# A helical minibinder against a Bacteroidales polyketide cyclase

The surface that the binder covered on this polyketide cyclase from Bacteroidales was largely hydrophobic, built from strands, flanking helices and loops, with charged side chains scattered among them. A model predicted every structure and binding outcome described here, and none was measured in an assay.

Target sequence: MTEYTSEIKSIAAPLSAVYSKLSDLSNLKGMEDKLPEGKIKLTGIDSDSCTLSVNPVGQITLRIVERRQDDLIKFEAERSPMPFNVWIQLKEAAPDDTRLKITLRAELNMFVKPMLDKPLHEGVDRLAQLLASLDYA

The starting binder, two helices in 68 residues: SAAEEFERESDKLLKQAEEIIEEAEKVIREYAPEGEKERHIEEFRIQVRVIVALFILLEFMTLMNANN

Co-folded model of the target and the binder:
């Protein structure tokens, strides 16, 4: 098992606002018509999970398996042939200053792990930066 | 727009995945034991596909700003 952790990101918003936005995947409902036709298809969504079909990659479901109010949101990739977990950790630095960190845990093939280390670390950090750039107001 | 940025970033991830898969197949064919090459190649293809889909799915969360 290998872990990749983002740098800590700062968000100019209250901790509860950040947690509320990220912990409820039903906030993505109605976004189906914003997806690129023929490439990505939303096949399911509720408050706990989101499923995308991505051509030619395949289908994956991301499910929230643990919620700790204003602290942690943990996701698990369902129906994955290998274990994947992602979690978002949140901490209050000040009333309108929330800190965010993302960790990815995965079981990687031994021959190719060295070539994945940099892309995965950079990808997790980029994801954290994108989530930190959302409008939480 | 958030949707345009999501598409651009998703296309980048898919292109990177193709490049990583090609390079990994070369490494596996060169270094893996003869009887194990096809198994390792298939396992790696699945790994990259799952990783890319996961990143695209998580990036899809960036559309939360567009939810009216």
């Amino acid at each position: 098992m290998t872990e990749y952790t983002s740098e800590i990101k700062s968000i100019a918003a209250p901790l509860s606002a950040v947690y509320s936005k990220l912990s409820d995947l039903s906030n993505l409902k109605g976004m189906e018509d914003k997806l690129p036709e023929g490439k990505i298809k939303l096949t399911g969504i509720d408050s706990d999970s989101c499923t995308l079909s991505v051509n030619p990659v395949g289908q994956i479901t991301l499910r929230i398996v643990e919620r700790r109010q204003d602290d942690l949101i943990k996701f698990e990739a369902e129906r994955s042939p290998m274990p994947f977990n992602v979690w978002i950790q949140l901490k209050e630095a000040a009333p309108d200053d929330t800190r965010l960190k993302i960790t990815l845990r995965a079981e990687l093939n031994m021959f190719v792990k060295p070539m994945l280390d940099k892309p995965l670390h950079e990808g997790v950090d980029r994801l954290a930066q994108l989530l930190a750039s959302l409008d939480y107001a | 727009s958030a949707a345009e940025e999501f598409e651009r970033e998703s296309d980048k991830l898919l292109k990177q995945a193709e490049e990583i898969i090609e390079e990994a197949e070369k490494v596996i064919r060169e270094y893996a034991p003869e009887g194990e090459k096809e198994r390792h190649i298939e396992e790696f293809r699945i790994q990259v596909r799952v990783i890319v889909a996961l990143f695209i799915l998580l990036e899809f969360m960036t559309l939360m700003n567009a939810n009216n």

A script chose the mutations, and each trial altered the best design so far, called the incumbent.

## The second helix and the target's hydrophobic face

Trial 1 combined E to D at position 43 with L to Y at position 57, giving a binder likely on par with the incumbent. Both sites lay in helix 2, where either acid only grazed target N109. The tyrosine kept most of leucine's partners and hydrogen-bonded to the backbone of target C50, without evident benefit. Neither mutation was kept.

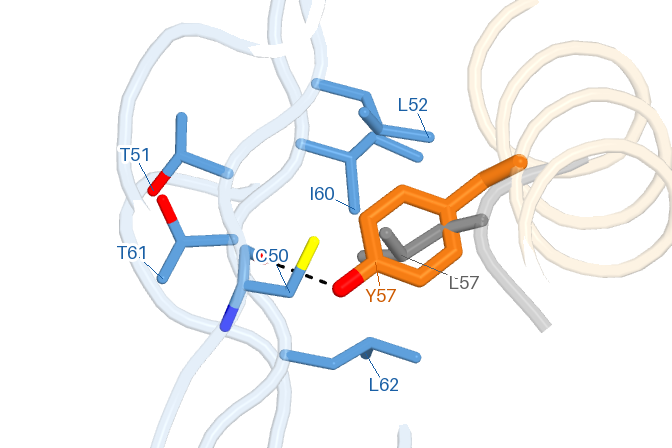
L to Y at position 57, with the old side chain gray, the new one orange, and target residues including C50, L52, I60 and L62 blue. Each close-up shows one of several predicted models, with close polar atoms joined by dashes; the text goes by what most predictions agree on, which may be fewer bonds.

With F to D at position 60, in trial 2, binding was expected to decrease. The phenylalanine, late in helix 2, had nestled among target L28, M31, L35, C50 and L52. The rejected variant could not be placed reliably, so its contacts were unknown, but a charge among such nonpolar neighbours would probably be costly.

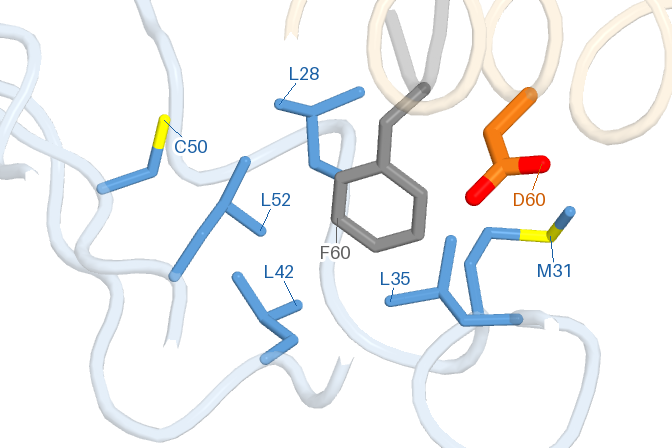
F to D at position 60, with target L28, M31, L35, C50 and L52.

Given I to Y at position 20 and L to Y at position 58, the model expected diminished binding in trial 3. Binder Y20, in helix 1, kept target P119 and added M115, while binder Y58 kept target L127 but lost L62. Either bulky ring may have fitted poorly, and both were discarded.

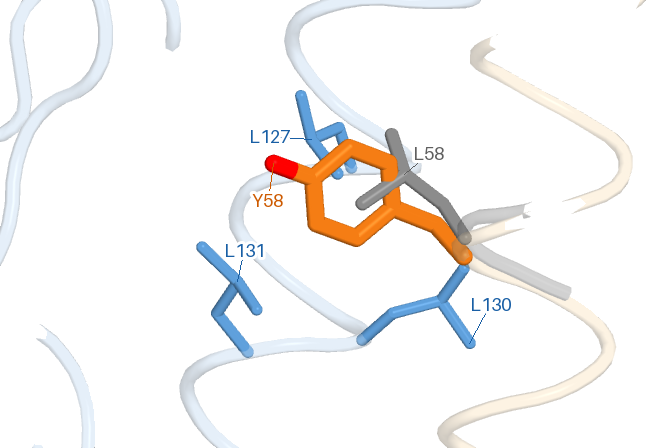
L to Y at position 58, the old binder laid onto the new pose, with target L127, L130 and L131.

## Around the target's F111 loop and the adjoining helix

With A to Q at position 32, the binder of trial 4 likely ranked below the incumbent. This residue, in the loop between the binder's helices, touched target F111 in both forms, but contacts elsewhere with target V112, F84 and L104 disappeared. The longer, polar side chain may have nudged the helices out of place, and alanine stayed.

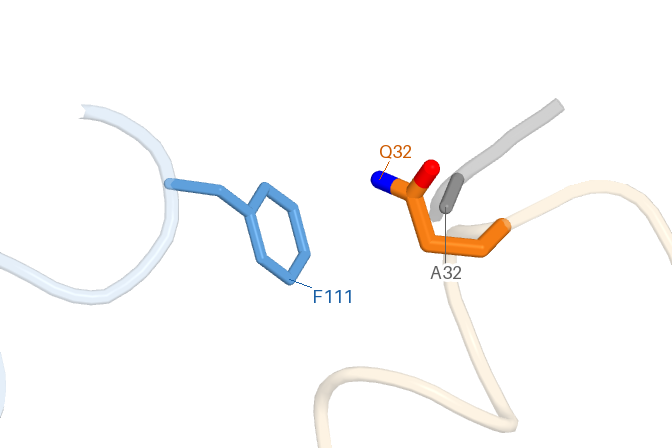
A to Q at position 32, beside target F111.

Trial 5 paired A to E at position 17 with I to L at position 51 and was predicted to come out ahead. Position 17, in helix 1, had no lasting target contact in either form. In mid helix 2, leucine kept target L120 and exchanged F84 for M82, perhaps because branching farther from the backbone suited that space. The trial could not divide the credit, and both mutations entered the incumbent.

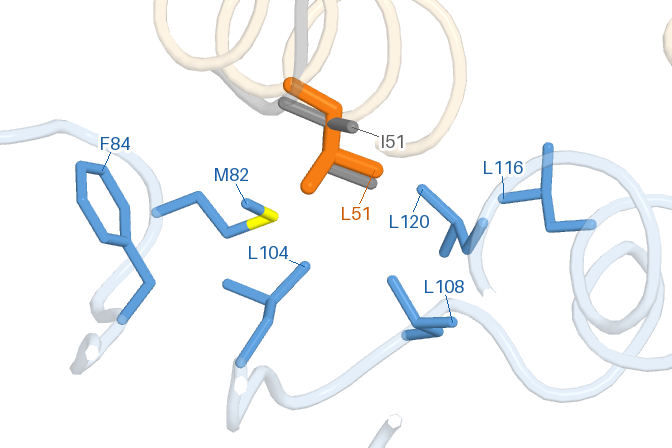
I to L at position 51, with target M82, F84 and L120.

In trial 6, F to Y at position 44 left predicted binding unchanged. This helix 2 phenylalanine had rested against target V112 and L116, whereas tyrosine retained only V112. The hydroxyl found no hydrogen-bond partner on the target, and the incumbent stood.

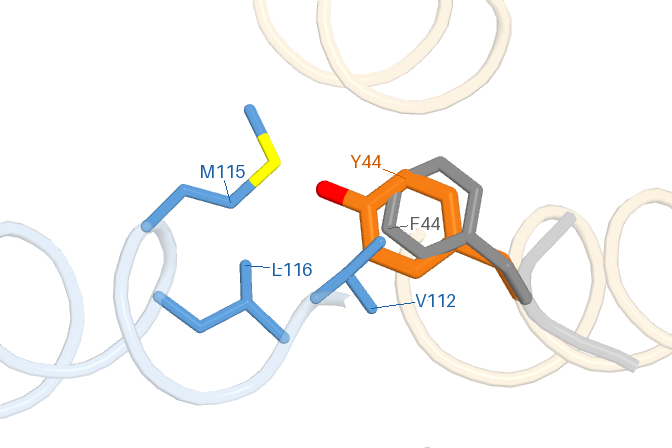
F to Y at position 44, with target V112, M115 and L116.

Trial 7, I to V at position 28, likely gave a better binder. Shorter by one carbon, this helix 1 side chain moved its contact from target V112 to F111. Binder V27 also gained target M115, and binder E5 formed a salt bridge with target R126, suggesting that the helix had settled differently. Valine was carried forward.

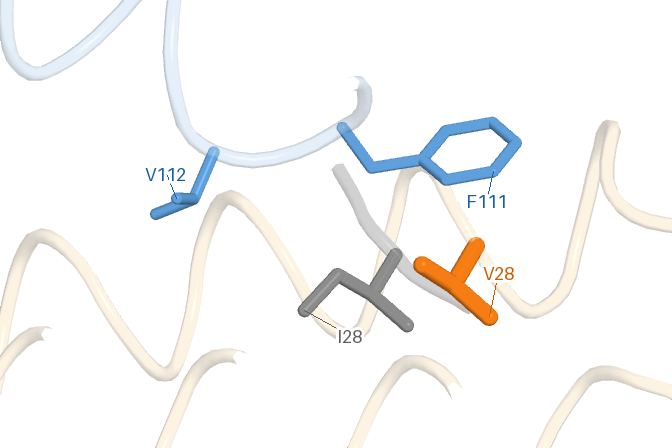
I to V at position 28, with target F111 and V112.

After E to I at position 23, in trial 8, binding was expected to stay level. Both side chains leaned from helix 1 onto target M115, although binder V27 lost its own contact with that methionine. Extra hydrophobicity apparently bought nothing here, and glutamate remained.

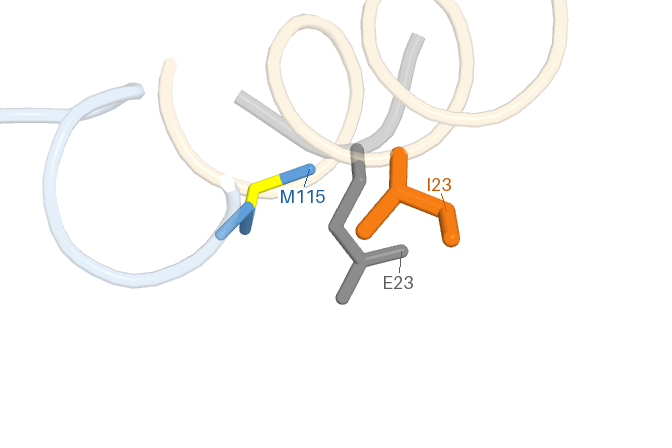
E to I at position 23, beside target M115.

Given V to I at position 48 in trial 9, the model expected unaltered binding. Either helix 2 residue merely brushed target V112 and L116, so the added carbon probably buried little surface. It was not adopted.

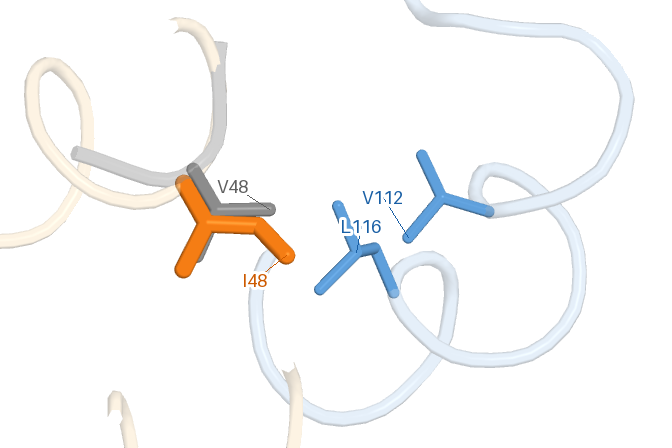
V to I at position 48, with target V112 and L116.

With F to V at position 44, the binder of trial 10 likely ranked far above the incumbent, which it replaced. Valine touched target N109 and V112, just as the ring had in the preceding incumbent. Farther away, binder E7 gained a salt bridge with target K34, and binder E59 came against target R126. Removing bulk may have let the binder seat better, though the local contacts did not explain so large a gain.

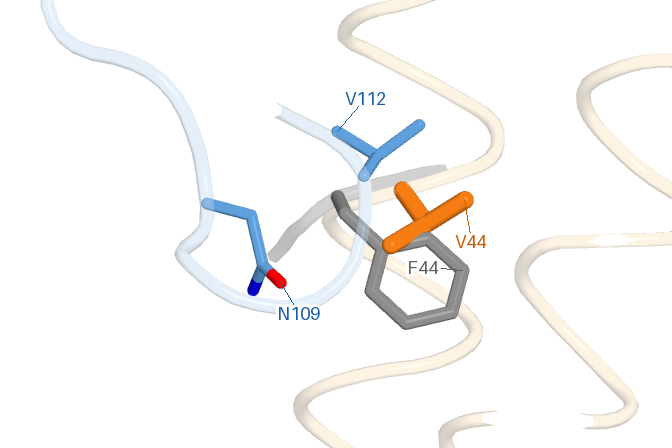
F to V at position 44, with target N109 and V112.

## Along the binding face of the second helix

Trial 11, L to M at position 57, was predicted to come out level with the incumbent. Methionine met the same target strand residues, C50, L52 and L62. Together with the earlier tyrosine, this suggested a site tolerant of several large, mostly nonpolar shapes. Leucine stayed.

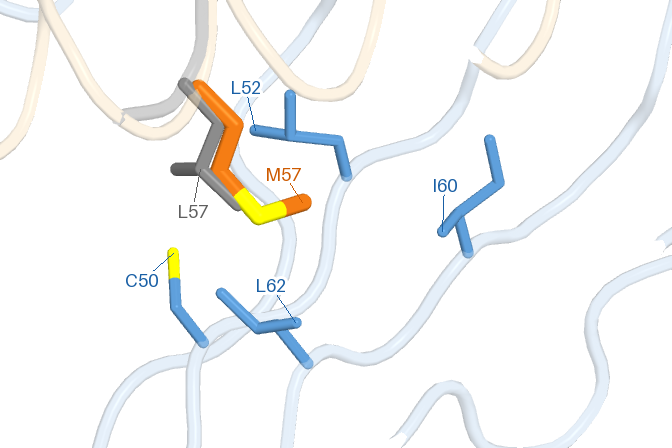
L to M at position 57, with target C50, L52, I60 and L62.

In trial 12, H to K at position 40 and L to M at position 54 greatly weakened predicted binding. Lysine still touched target F111 but lacked histidine's hydrogen bond to target N109. Methionine kept target L62 and F84 and added I60, while binder R49 came close to the like-charged target K39. The lost bond and the repulsion were plausible causes, but neither mutation could be blamed alone, and both were dropped.

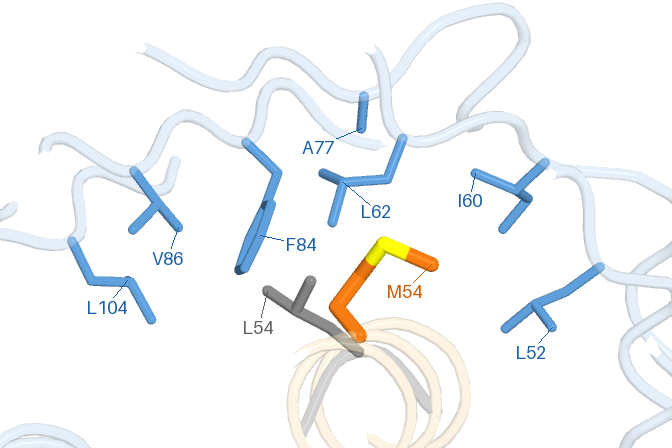
L to M at position 54, with target I60, L62 and F84.

Trial 13, L to I at position 51, likely produced a poorer binder. Isoleucine held target M82 and L120 and even added L116, yet binder V50 lost target P81 and binder L54 lost target L62. Branching next to the backbone may have disturbed these neighbours. This isolated reversal supported a role for leucine in trial 5, and leucine was retained.

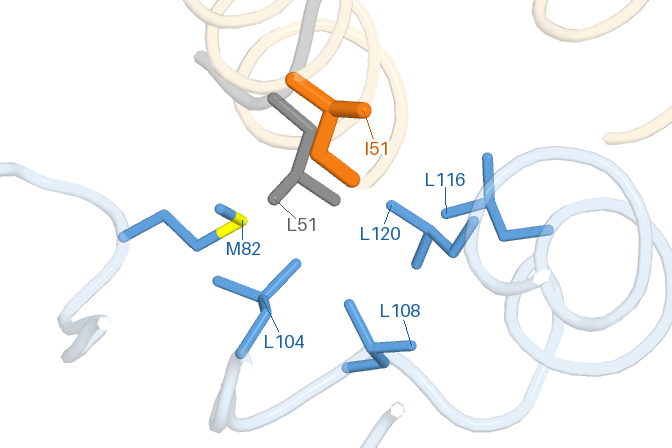
L to I at position 51, with target M82, L116 and L120.

With F to I at position 60, in trial 14, binding was expected to fall. The ring had lain against target M31, E32 and L35, whereas isoleucine met M31, K34 and L35. Since aspartate had also fared worse, the site seemed to prefer a broad aromatic surface, beyond mere hydrophobicity. Phenylalanine stayed.

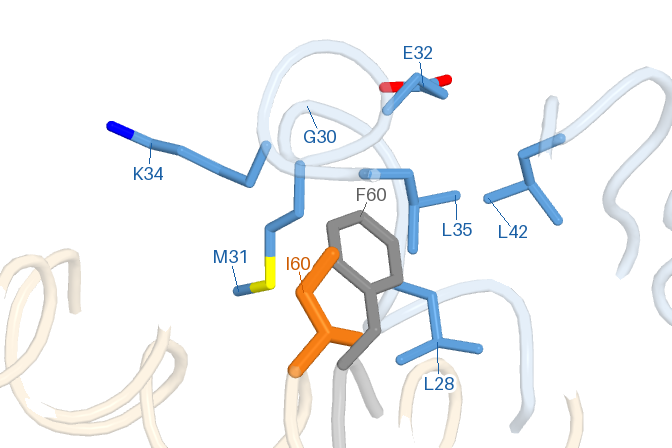
F to I at position 60, with target M31, E32, K34 and L35.

Given E to D at position 9 and L to Y at position 51, the model expected diminished binding in trial 15. The shorter acid in helix 1 preserved the salt bridge to target R126 but no longer lay against that side chain. Tyrosine kept target L120 and traded M82 for L116 and P119. Either change could have been responsible, and neither was kept.

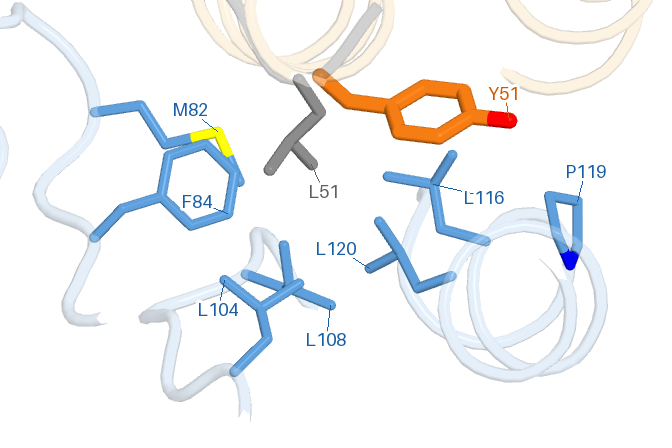
L to Y at position 51, with target M82, L116, P119 and L120.

## The ends of the first helix

With V to F at position 28, the binder of trial 16 likely ranked far below the incumbent. The ring still touched target F111, but binder V27 lost that partner and binder A24 lost target V112. Valine, which remained, had now outranked both isoleucine and phenylalanine, suggesting that bulk here held the helix away from the target loop.

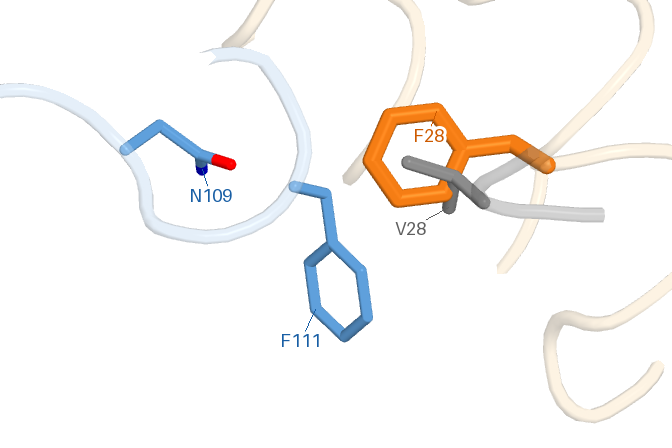
V to F at position 28, with target N109 and F111.

Trial 17, A to I at position 3, was predicted to finish level with the incumbent. Alanine had scarcely reached target M31 and K34, and isoleucine engaged both. Losses elsewhere, including the salt bridge from binder E7 to target K34, may have offset this, and alanine stayed.

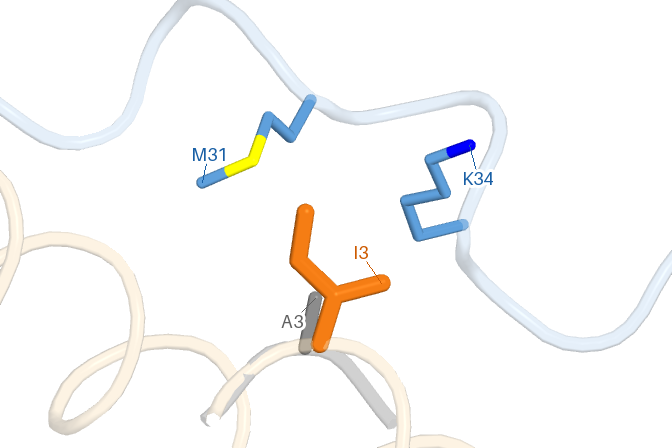
A to I at position 3, with target M31 and K34.

## The interface as a whole

The best design came from trial 10 and was predicted to bind far better than the start, with a confidently modelled interface. It carried A to E at position 17, I to V at position 28, F to V at position 44 and I to L at position 51.

Final sequence: SAAEEFERESDKLLKQEEEIIEEAEKVVREYAPEGEKERHIEEVRIQVRVLVALFILLEFMTLMNANN

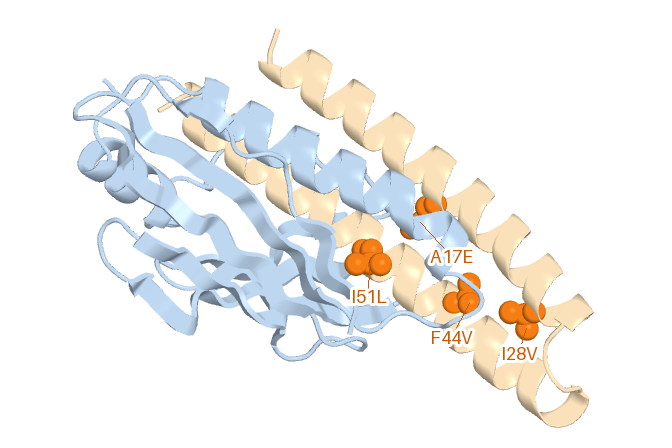
The final complex, with the target pale blue, the binder pale orange and the side chains that differ from the start as orange spheres.

The predictions favored a binder with a hydrophobic face on helix 2, running through V50, L51, L54, F55, L57 and F60. Leucine was preferred at position 51 and phenylalanine at 60, while positions 3, 23, 48 and 57 tolerated the alternatives tried. Beside the target's F111 loop, the predictions favored small nonpolar side chains: valine at binder positions 28 and 44, and alanine at 32. Polar contacts bordered this core, with binder H40, E43 and Q47 hydrogen-bonded to target N109, and binder E5, E9 and E59 paired with target R126.

The predictions argued against bulk at positions 28 and 44, glutamine at 32, isoleucine at 51, and aspartate or isoleucine at 60. They also strongly disfavored lysine at 40 together with methionine at 54, and disfavored tyrosines at both 20 and 58, as well as aspartate at 9 combined with tyrosine at 51.